Shaping a Minibinder Against a Bacterial mRNA Interferase

The surface covered by this binder, on a bacterial mRNA interferase, comprised an exposed loop, a neighbouring helix and several strands bearing arginines. All structures and effects on binding described here were computed, and none was measured in an experiment.

The target sequence was: MFKRGSVYLAKTRPVLIIQTDLLNATQHTTVTILPLTTQLIDNSYPLRYRLKKREKLQQTSEILCDQIRTIDINRLATQAIATLTQQELYEVEEQVKILLDFS

The starting minibinder, 84 residues long, was: GDDDDDDDFGFGGDFSDRFYSRLARVIYRLAVNNPNLSIRTLRRLINTARRKLRRPEKLSPRRVRLFRRALRILRRQLRAAEAQ

Predicted structure:
Amino acid sequence: MFKRGSVYLAKTRPVLIIQTDLLNATQHTTVTILPLTTQLIDNSYPLRYRLKKREKLQQTSEILCDQIRTIDINRLATQAIATLTQQELYEVEEQVKILLDFS
Amino acid sequence: GDDDDDDDFGFGGDFSDRFYSRLARVIYRLAVNNPNLSIRTLRRLINTARRKLRRPEKLSPRRVRLFRRALRILRRQLRAAEAQ
């Protein structure tokens, strides 16, 4: 099952799943994601969240919090390459809420 | 069909050197349109603007003006929020 808060490759580009696991558990055919980039830009809050390398994510990356997309799940590799902590995911979520004017 | 861009979500080049214009505009608009930002959010936005203004010669005059205007509004909001 694809997991909210985990990073997967969409081909060679890493993406973070931000969609609720309630949908992921229902074999929903699409998934809502934020892309990652290794082209780092210092002092980019709230547009970006810097994620240190970990697990199979071999380079420090930035999550593009303003670049929300919905994609077909068939574009995703089945294995997560990294997982955010609850605190990291909370920070990303807060940046997305600010950018979507939900707060 | 043609599937040469499966791992490219149309992101090519859009993360380019124009990022600073986008950032300045976003922070300014957040400051103007959101009177109830949390103290934590206000401090982080202020810090971003302050850090970009460390080297104002690296910014266009329009970007400097936007960051400075945003900073004034954000600081006013922070003072008001801290007084509550």
């Amino acid at each position: 099952m694809f997991k909210r808060g985990s990073v997967y490759l969409a081909k060679t580009r890493p993406v973070l799943i931000i969609q609720t696991d309630l949908l992921n558990a229902t074999q929903h055919t699409t998934v809502t994601i934020l892309p990652l980039t290794t082209q780092l830009i210092d002092n980019s809050y709230p547009l970006r969240y810097r994620l240190k390398k970990r697990e199979k994510l071999q380079q420090t990356s930035e999550i593009l919090c303003d670049q929300i997309r919905t994609i077909d799940i068939n574009r995703l590799a089945t294995q997560a390459i990294a997982t955010l902590t609850q605190q990291e995911l909370y920070e990303v979520e807060e940046q997305v809420k600010i950018l979507l004017d939900f707060s | 069909g043609d599937d040469d861009d499966d791992d490219d979500f149309g992101f090519g080049g859009d993360f380019s050197d124009r990022f600073y214009s986008r950032l300045a505009r976003v922070i300014y608009r957040l400051a103007v349109n959101n009177p109830n930002l949390s103290i934590r959010t206000l401090r982080r936005l202020i810090n971003t603007a302050r850090r970009k203004l460390r080297r104002p010669e690296k910014l266009s005059p329009r970007r400097v003006r936007l960051f400075r205007r945003a900073l004034r509004i954000l600081r006013r909001q922070l003072r008001a929020a801290e007084a509550q």

In the binder's second helix, Phe19, Leu23 and Val26 gathered around Leu47 of the target loop. From the third helix, Leu45 rested on target Tyr45 and Pro46, while Arg40 and Arg44 paired with target Glu91. Each trial mutated the best binder so far, called the current lead.

In trial 1, the binder with leucine in place of Asp6 and phenylalanine in place of Leu30 was predicted to underperform the starting design. Leu6 lay against target Arg75 but lacked the aspartate's backbone hydrogen bond, and binder Phe9 lost part of its packing. Phe30 touched target Ile98 as leucine had, so its bulk apparently offered no compensation.

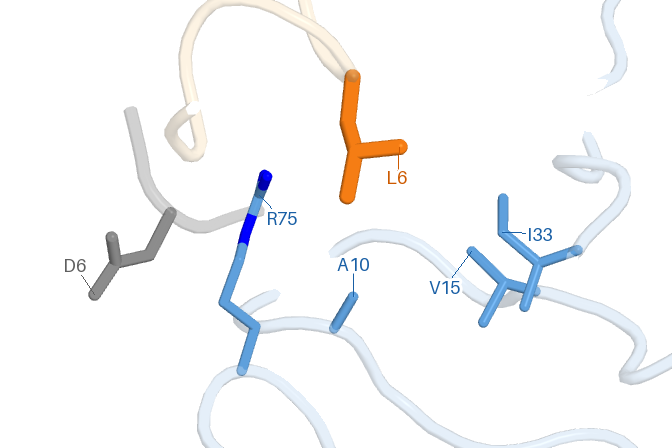
Leucine in place of Asp6 is shown near target Val15 and Arg75, with the old side chain gray, the new one orange and target residues blue. Each close-up shows one of several predicted models, with close polar atoms joined by dashes; some don't hold up in repeat predictions, and the text doesn't count them.

For trial 2, our model estimated that phenylalanine in place of Asp6 and glutamine in place of Arg44 left binding about the same. Phe6 nestled against target Ala10, Val15, Arg69 and Arg75, while binder Phe9 lost packing there. Gln44 exchanged the salt bridge to target Glu91 for a hydrogen bond to target Tyr45. Gains and losses may have cancelled, and neither mutation was kept.

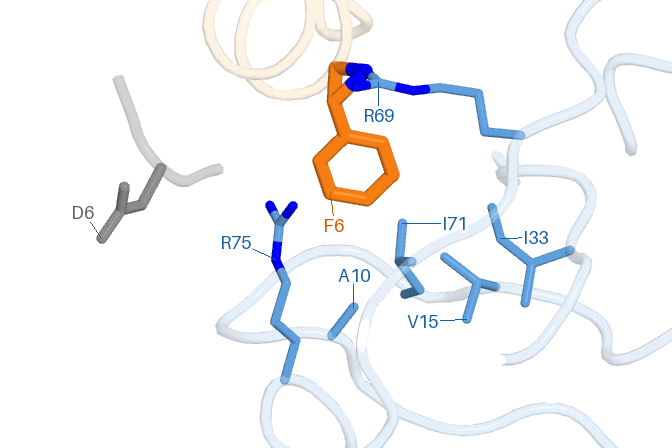
Phenylalanine in place of Asp6, near target Ala10, Val15, Arg69 and Arg75.

In trial 3, glutamate in place of Phe9 and arginine in place of Phe15 were expected to make the binder stick much as before. Glu9 gave up the ring's packing around target Val15, Arg15 hydrogen-bonded to target Gln39, and the binder shifted position. The Phe9 contacts thus seemed replaceable, but the starting design remained the lead.

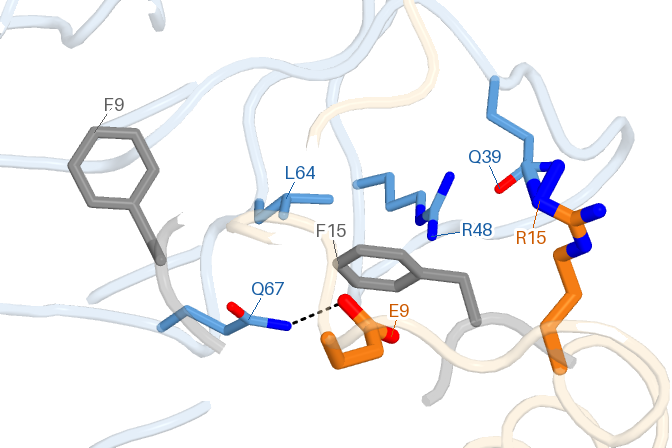
Glutamate in place of Phe9 and arginine in place of Phe15, near target Gln39 and Arg48.

In trial 4, the binder with arginine in place of Phe19 and tryptophan in place of Leu23 fell far below the current lead in predicted binding. Both original residues had lain against target Ser44 and Leu47, and the variant could not be placed reliably. A buried charge, an oversized ring or both may have spoiled the fit.

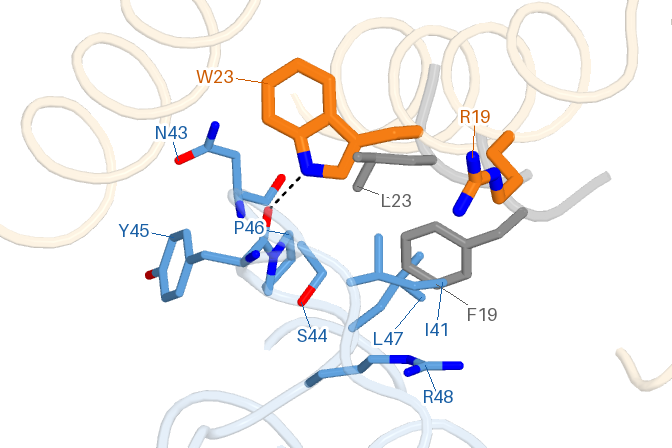
Arginine in place of Phe19 and tryptophan in place of Leu23, near target Ile41, Ser44 and Leu47.

For trial 5, our model estimated that leucine in place of both Phe19 and Arg44 diminished binding. Leu19 still reached target Ile41 and Leu47, but no longer target Ser44 or Arg48. Leu44 stayed on target Tyr45 without the salt bridge to target Glu91. Preserving hydrophobic contact was apparently not enough when reach and charge were lost together.

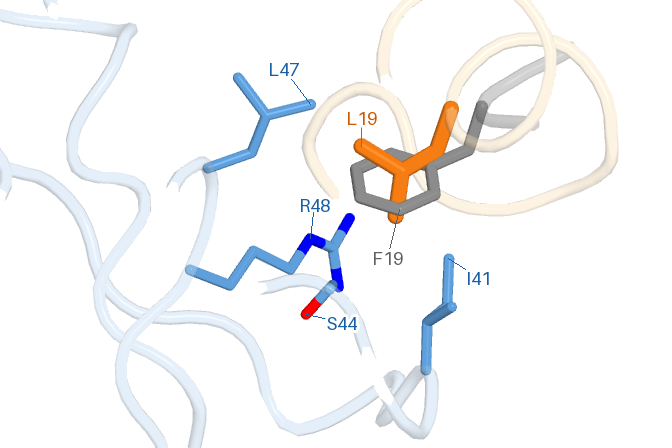
Leucine in place of Phe19, near target Ile41, Ser44, Leu47 and Arg48.

In trial 6, phenylalanine in place of Asp6, alanine in place of Asp8 and lysine in place of Arg22 were predicted to make the binder stick more tightly. Arg22 had only grazed target Leu47 and Asp66, whereas Lys22 leaned on the leucine and formed a salt bridge with the aspartate, a natural use of a hydrocarbon chain with a charged tip. Position 6 left target Arg75 for packing and a backbone hydrogen bond with target Arg13, and Ala8 made no lasting contact. No single mutation could be credited, and all three entered the current lead.

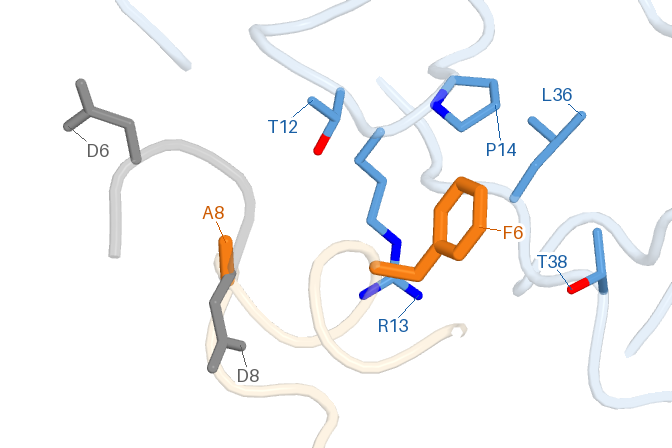
Phenylalanine in place of Asp6 and alanine in place of Asp8, near target Arg13 and Pro14.

In trial 7, the binder with alanine in place of Leu30 and glycine in place of Thr48 was computed to underperform the current lead. Ala30 scarcely reached target Ile98, and Gly48 lost the hydrogen bond to the backbone of target Tyr45. Glycine also tends to loosen helices. New contacts, including those from binder Asn33 to target Asp101, apparently did not make up the difference.

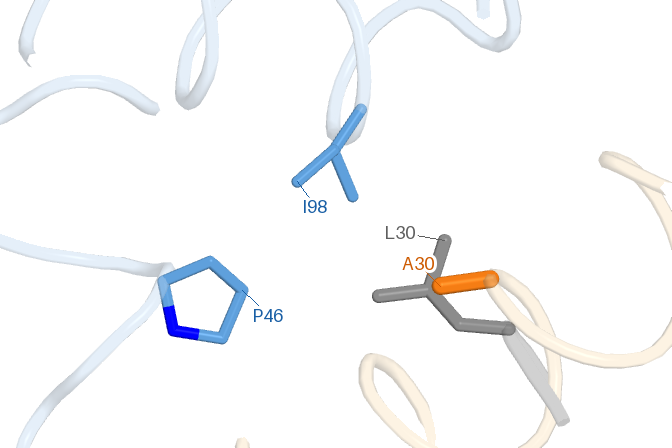
Alanine in place of Leu30, near target Pro46 and Ile98.

For trial 8, our model estimated that arginine in place of Lys22, glutamate in place of Thr48 and lysine in place of Arg51 greatly diminished binding. The original residues had made polar contacts with target Asp66, Tyr45 and Asn43, respectively. No trustworthy arrangement emerged for the variant, so a poor fit of glutamate against the loop backbone remained only one possible cause.

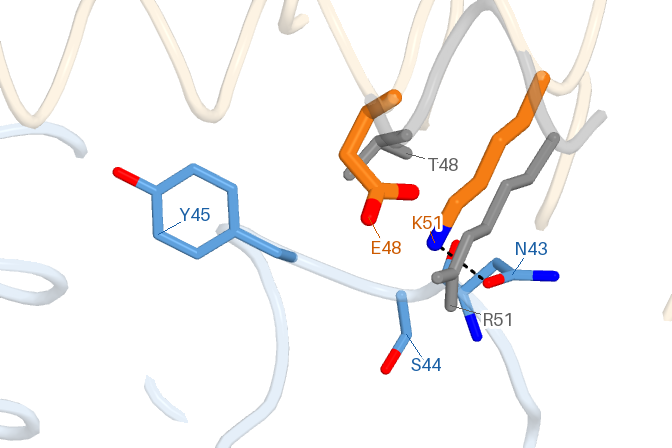
Glutamate in place of Thr48 and lysine in place of Arg51, near target Asn43, Ser44 and Tyr45.

In trial 9, isoleucine in place of Asp7 and tyrosine in place of Arg44 were expected to make the binder stick far less tightly. Asp7 had formed a salt bridge with target Arg13, as had Arg44 with target Glu91. Neutral replacements could not preserve those pairings, which may explain why the model found no convincing complex.

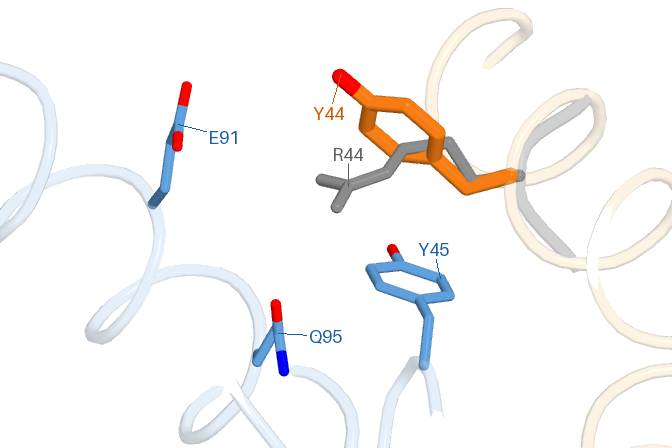
Tyrosine in place of Arg44, near target Tyr45, Glu91 and Gln95.

In trial 10, the binder with asparagine in place of Phe19 and lysine in place of Thr48 was predicted to trail the current lead badly. Its position on the target was uncertain. A small polar amide probably covered target Ile41 and Leu47 poorly, and lysine was unlikely to reproduce threonine's close hydrogen bond to the loop backbone.

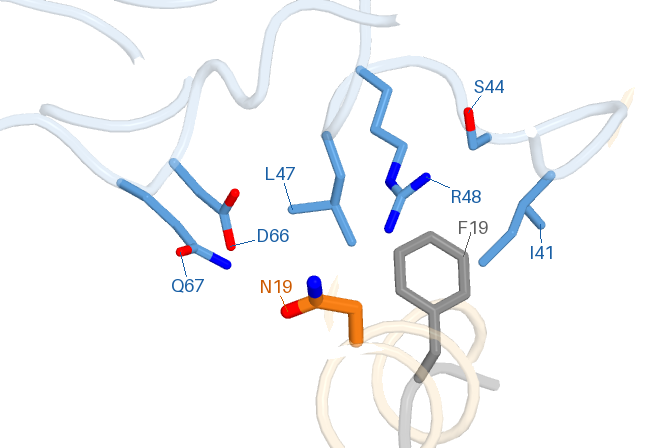
Asparagine in place of Phe19, overlaid on the earlier complex near target Ile41 and Leu47.

For trial 11, our model estimated that aspartate in place of Phe6, tyrosine in place of Phe19 and alanine in place of Ile39 diminished binding. Asp6 let go of target Arg13, and Tyr19 kept most of the ring's contacts but lost target Ser44. Either loss could have mattered. Position 39 had no stable contact before or after.

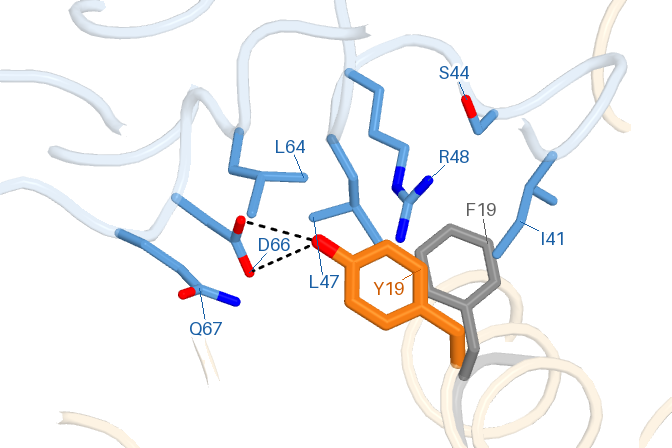
Tyrosine in place of Phe19, near target Ile41, Ser44, Leu47 and Arg48.

In trial 12, glutamate in place of Phe9 and glutamine in place of Lys52 were predicted to make the binder stick more tightly. Glu9 surrendered the ring's packing on target Arg13. At position 52, the hydrogen bond moved from the backbone of target Asp42 to that of target Asn43, and binder Tyr20 settled against target Ile41. A better seat on the loop may have helped, though the contacts gave no clear explanation. Both mutations were carried forward.

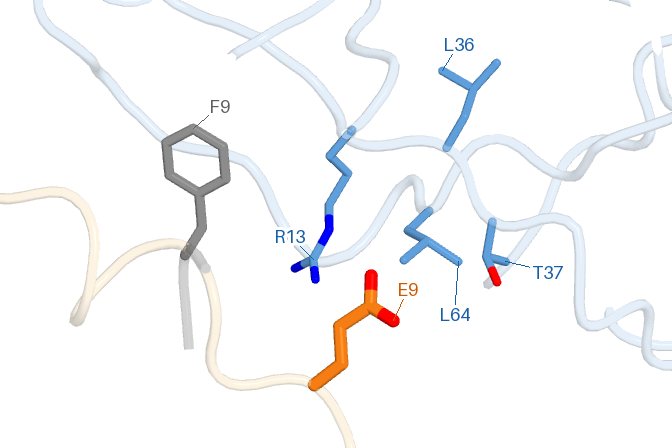
Glutamate in place of Phe9, near target Arg13, Leu36 and Thr37.

In trial 13, the binder with glycine in place of Phe11 and arginine in place of Asn34 was computed to outbind the current lead. Phe11 had by then no persistent contact, and neither did glycine. Asn34 had merely brushed target Asp101, while the longer, positive arginine lay against it and formed a salt bridge. That was the likelier source of the gain, although it was not tested alone. Both mutations were kept.

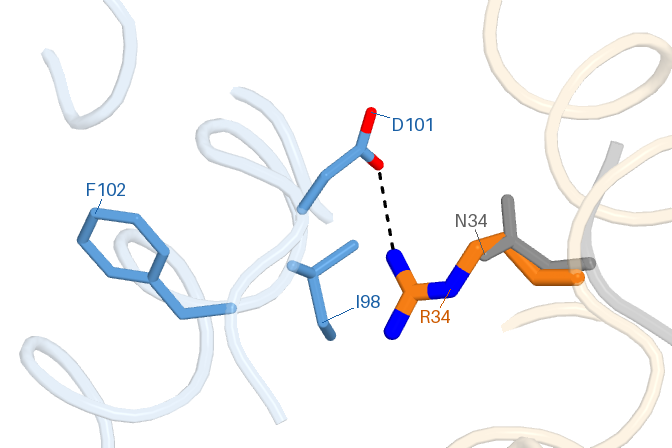
Arginine in place of Asn34, near target Ile98, Asp101 and Phe102.

For trial 14, our model estimated that threonine in place of Gly12, glycine in place of Arg51 and leucine in place of Glu82 did not appreciably change binding. Positions 12 and 82 held no contact in either form. Gly51 largely withdrew from target Asn43, but binder Gln52 picked up contacts there, perhaps offsetting this and losses at binder Tyr20 and Thr41. The current lead stayed unchanged.

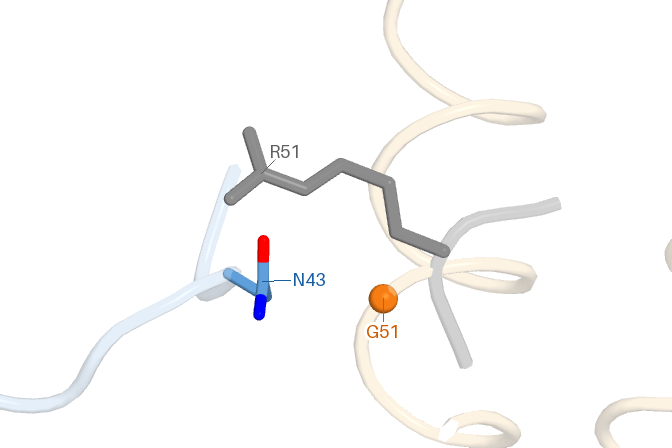
Glycine in place of Arg51, near target Asn43.

In trial 15, leucine in place of Asp3 and glycine in place of Lys22 were expected to make the binder stick far less tightly. Asp3 had formed salt bridges with target Lys11 and Arg75, whereas leucine only rested on the arginine. Gly22 reached neither target Leu47 nor target Asp66. Losing charge pairs at separate sites probably contributed to the size of the drop.

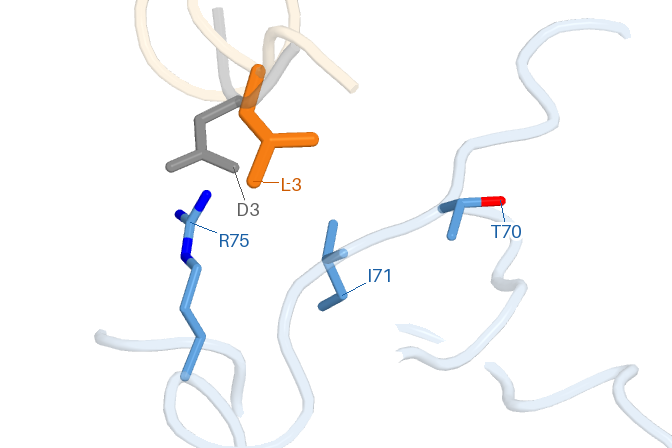
Leucine in place of Asp3, near target Thr70, Ile71 and Arg75.

In trial 16, the binder with histidine in place of Phe19 and arginine in place of Thr48 was predicted to underperform the current lead by a wide margin. His19 kept the same neighbours and hydrogen-bonded to target Ser44, but a polar ring may have suited the patch less well. The new arginine touched target Asn43 and Tyr45 without threonine's hydrogen bonds, suggesting that the kind of contact mattered as much as the partner.

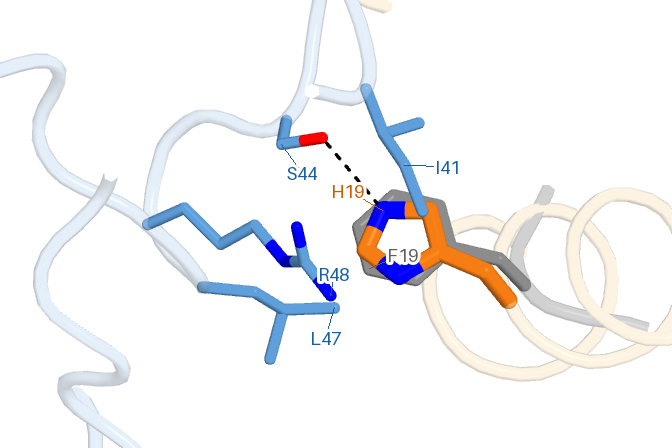
Histidine in place of Phe19, near target Ile41, Ser44, Leu47 and Arg48.

For trial 17, our model estimated that serine in place of Lys22 and phenylalanine in place of Thr41 sharply diminished binding. The short serine lost both target Leu47 and target Asp66, and binder Tyr20 lost its hydrogen bond to the backbone of target Asp42. Phe41 retained target Ile98 and added target Glu94. The missing lysine was the more visible cause, though the bulky ring could also have hurt.

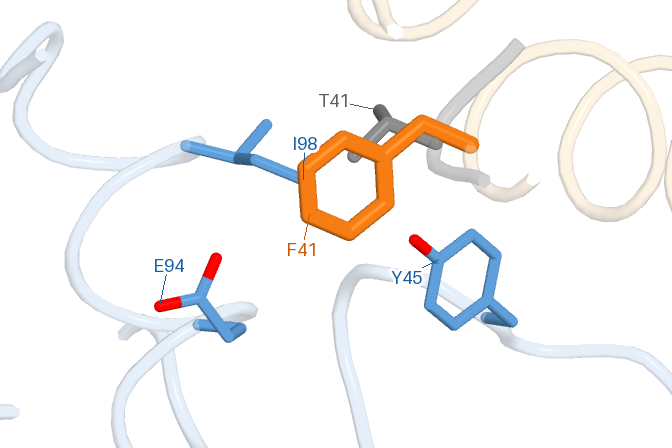
Phenylalanine in place of Thr41, near target Tyr45, Glu94 and Ile98.

In trial 18, glycine in place of Asp7 and glutamine in place of Arg34 were predicted to make the binder stick less tightly. Gly7 lost the salt bridge and packing with target Arg13, and Gln34 held target Asp101 by a hydrogen bond alone. Removing complementary charges plausibly accounted for the decline.

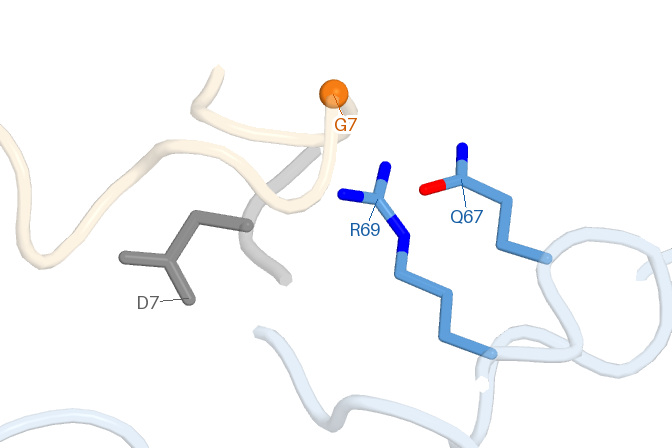
Glycine in place of Asp7, near target Gln67 and Arg69.

The best design overall was the one from trial 13, which differed from the start by Phe6, Ala8, Glu9, Gly11, Lys22, Arg34 and Gln52. Its predicted binding was far better than that of the starting design, and its interface was modelled with confidence.

Its sequence was: GDDDDFDAEGGGGDFSDRFYSKLARVIYRLAVNRPNLSIRTLRRLINTARRQLRRPEKLSPRRVRLFRRALRILRRQLRAAEAQ

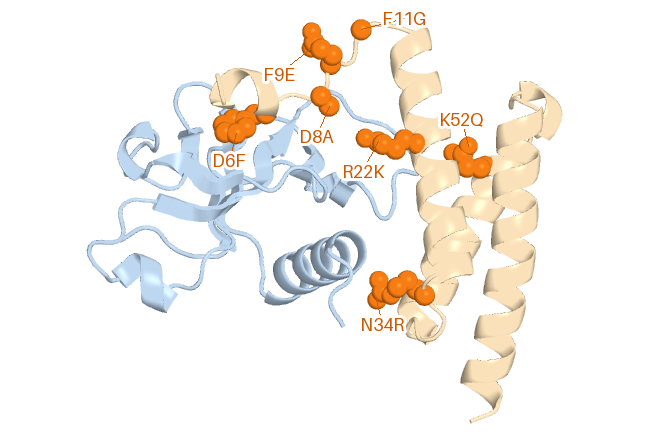
The whole final complex, with the target pale blue, the binder pale orange and side chains that differ from the start as orange spheres.

Taken together, the predictions favored a hydrophobic centre, with binder Phe19, Leu23 and Val26 around target Leu47, binder Leu45 on target Tyr45 and Pro46, and binder Leu30 and Thr41 on target Ile98. They favored phenylalanine at position 19 and a compact, hydrogen-bonding threonine at position 48. Every variant that altered either fared worse, although always alongside other mutations.

Around that centre, the predictions favored matched charges: binder Lys22 with target Asp66, Arg34 with target Asp101, and Arg40 and Arg44 with target Glu91. The target's basic patch of Lys11, Arg13, Arg69 and Arg75 was met by the binder's acidic Asp3, Asp5 and Asp7, with Phe6 supplying aromatic packing. Binder positions 9, 11 and 51 appeared more forgiving. The changes to avoid, by these predictions, were polar or smaller residues at position 19, long charged residues or glycine at 48, short residues at 22, and neutralizing several salt bridges at once.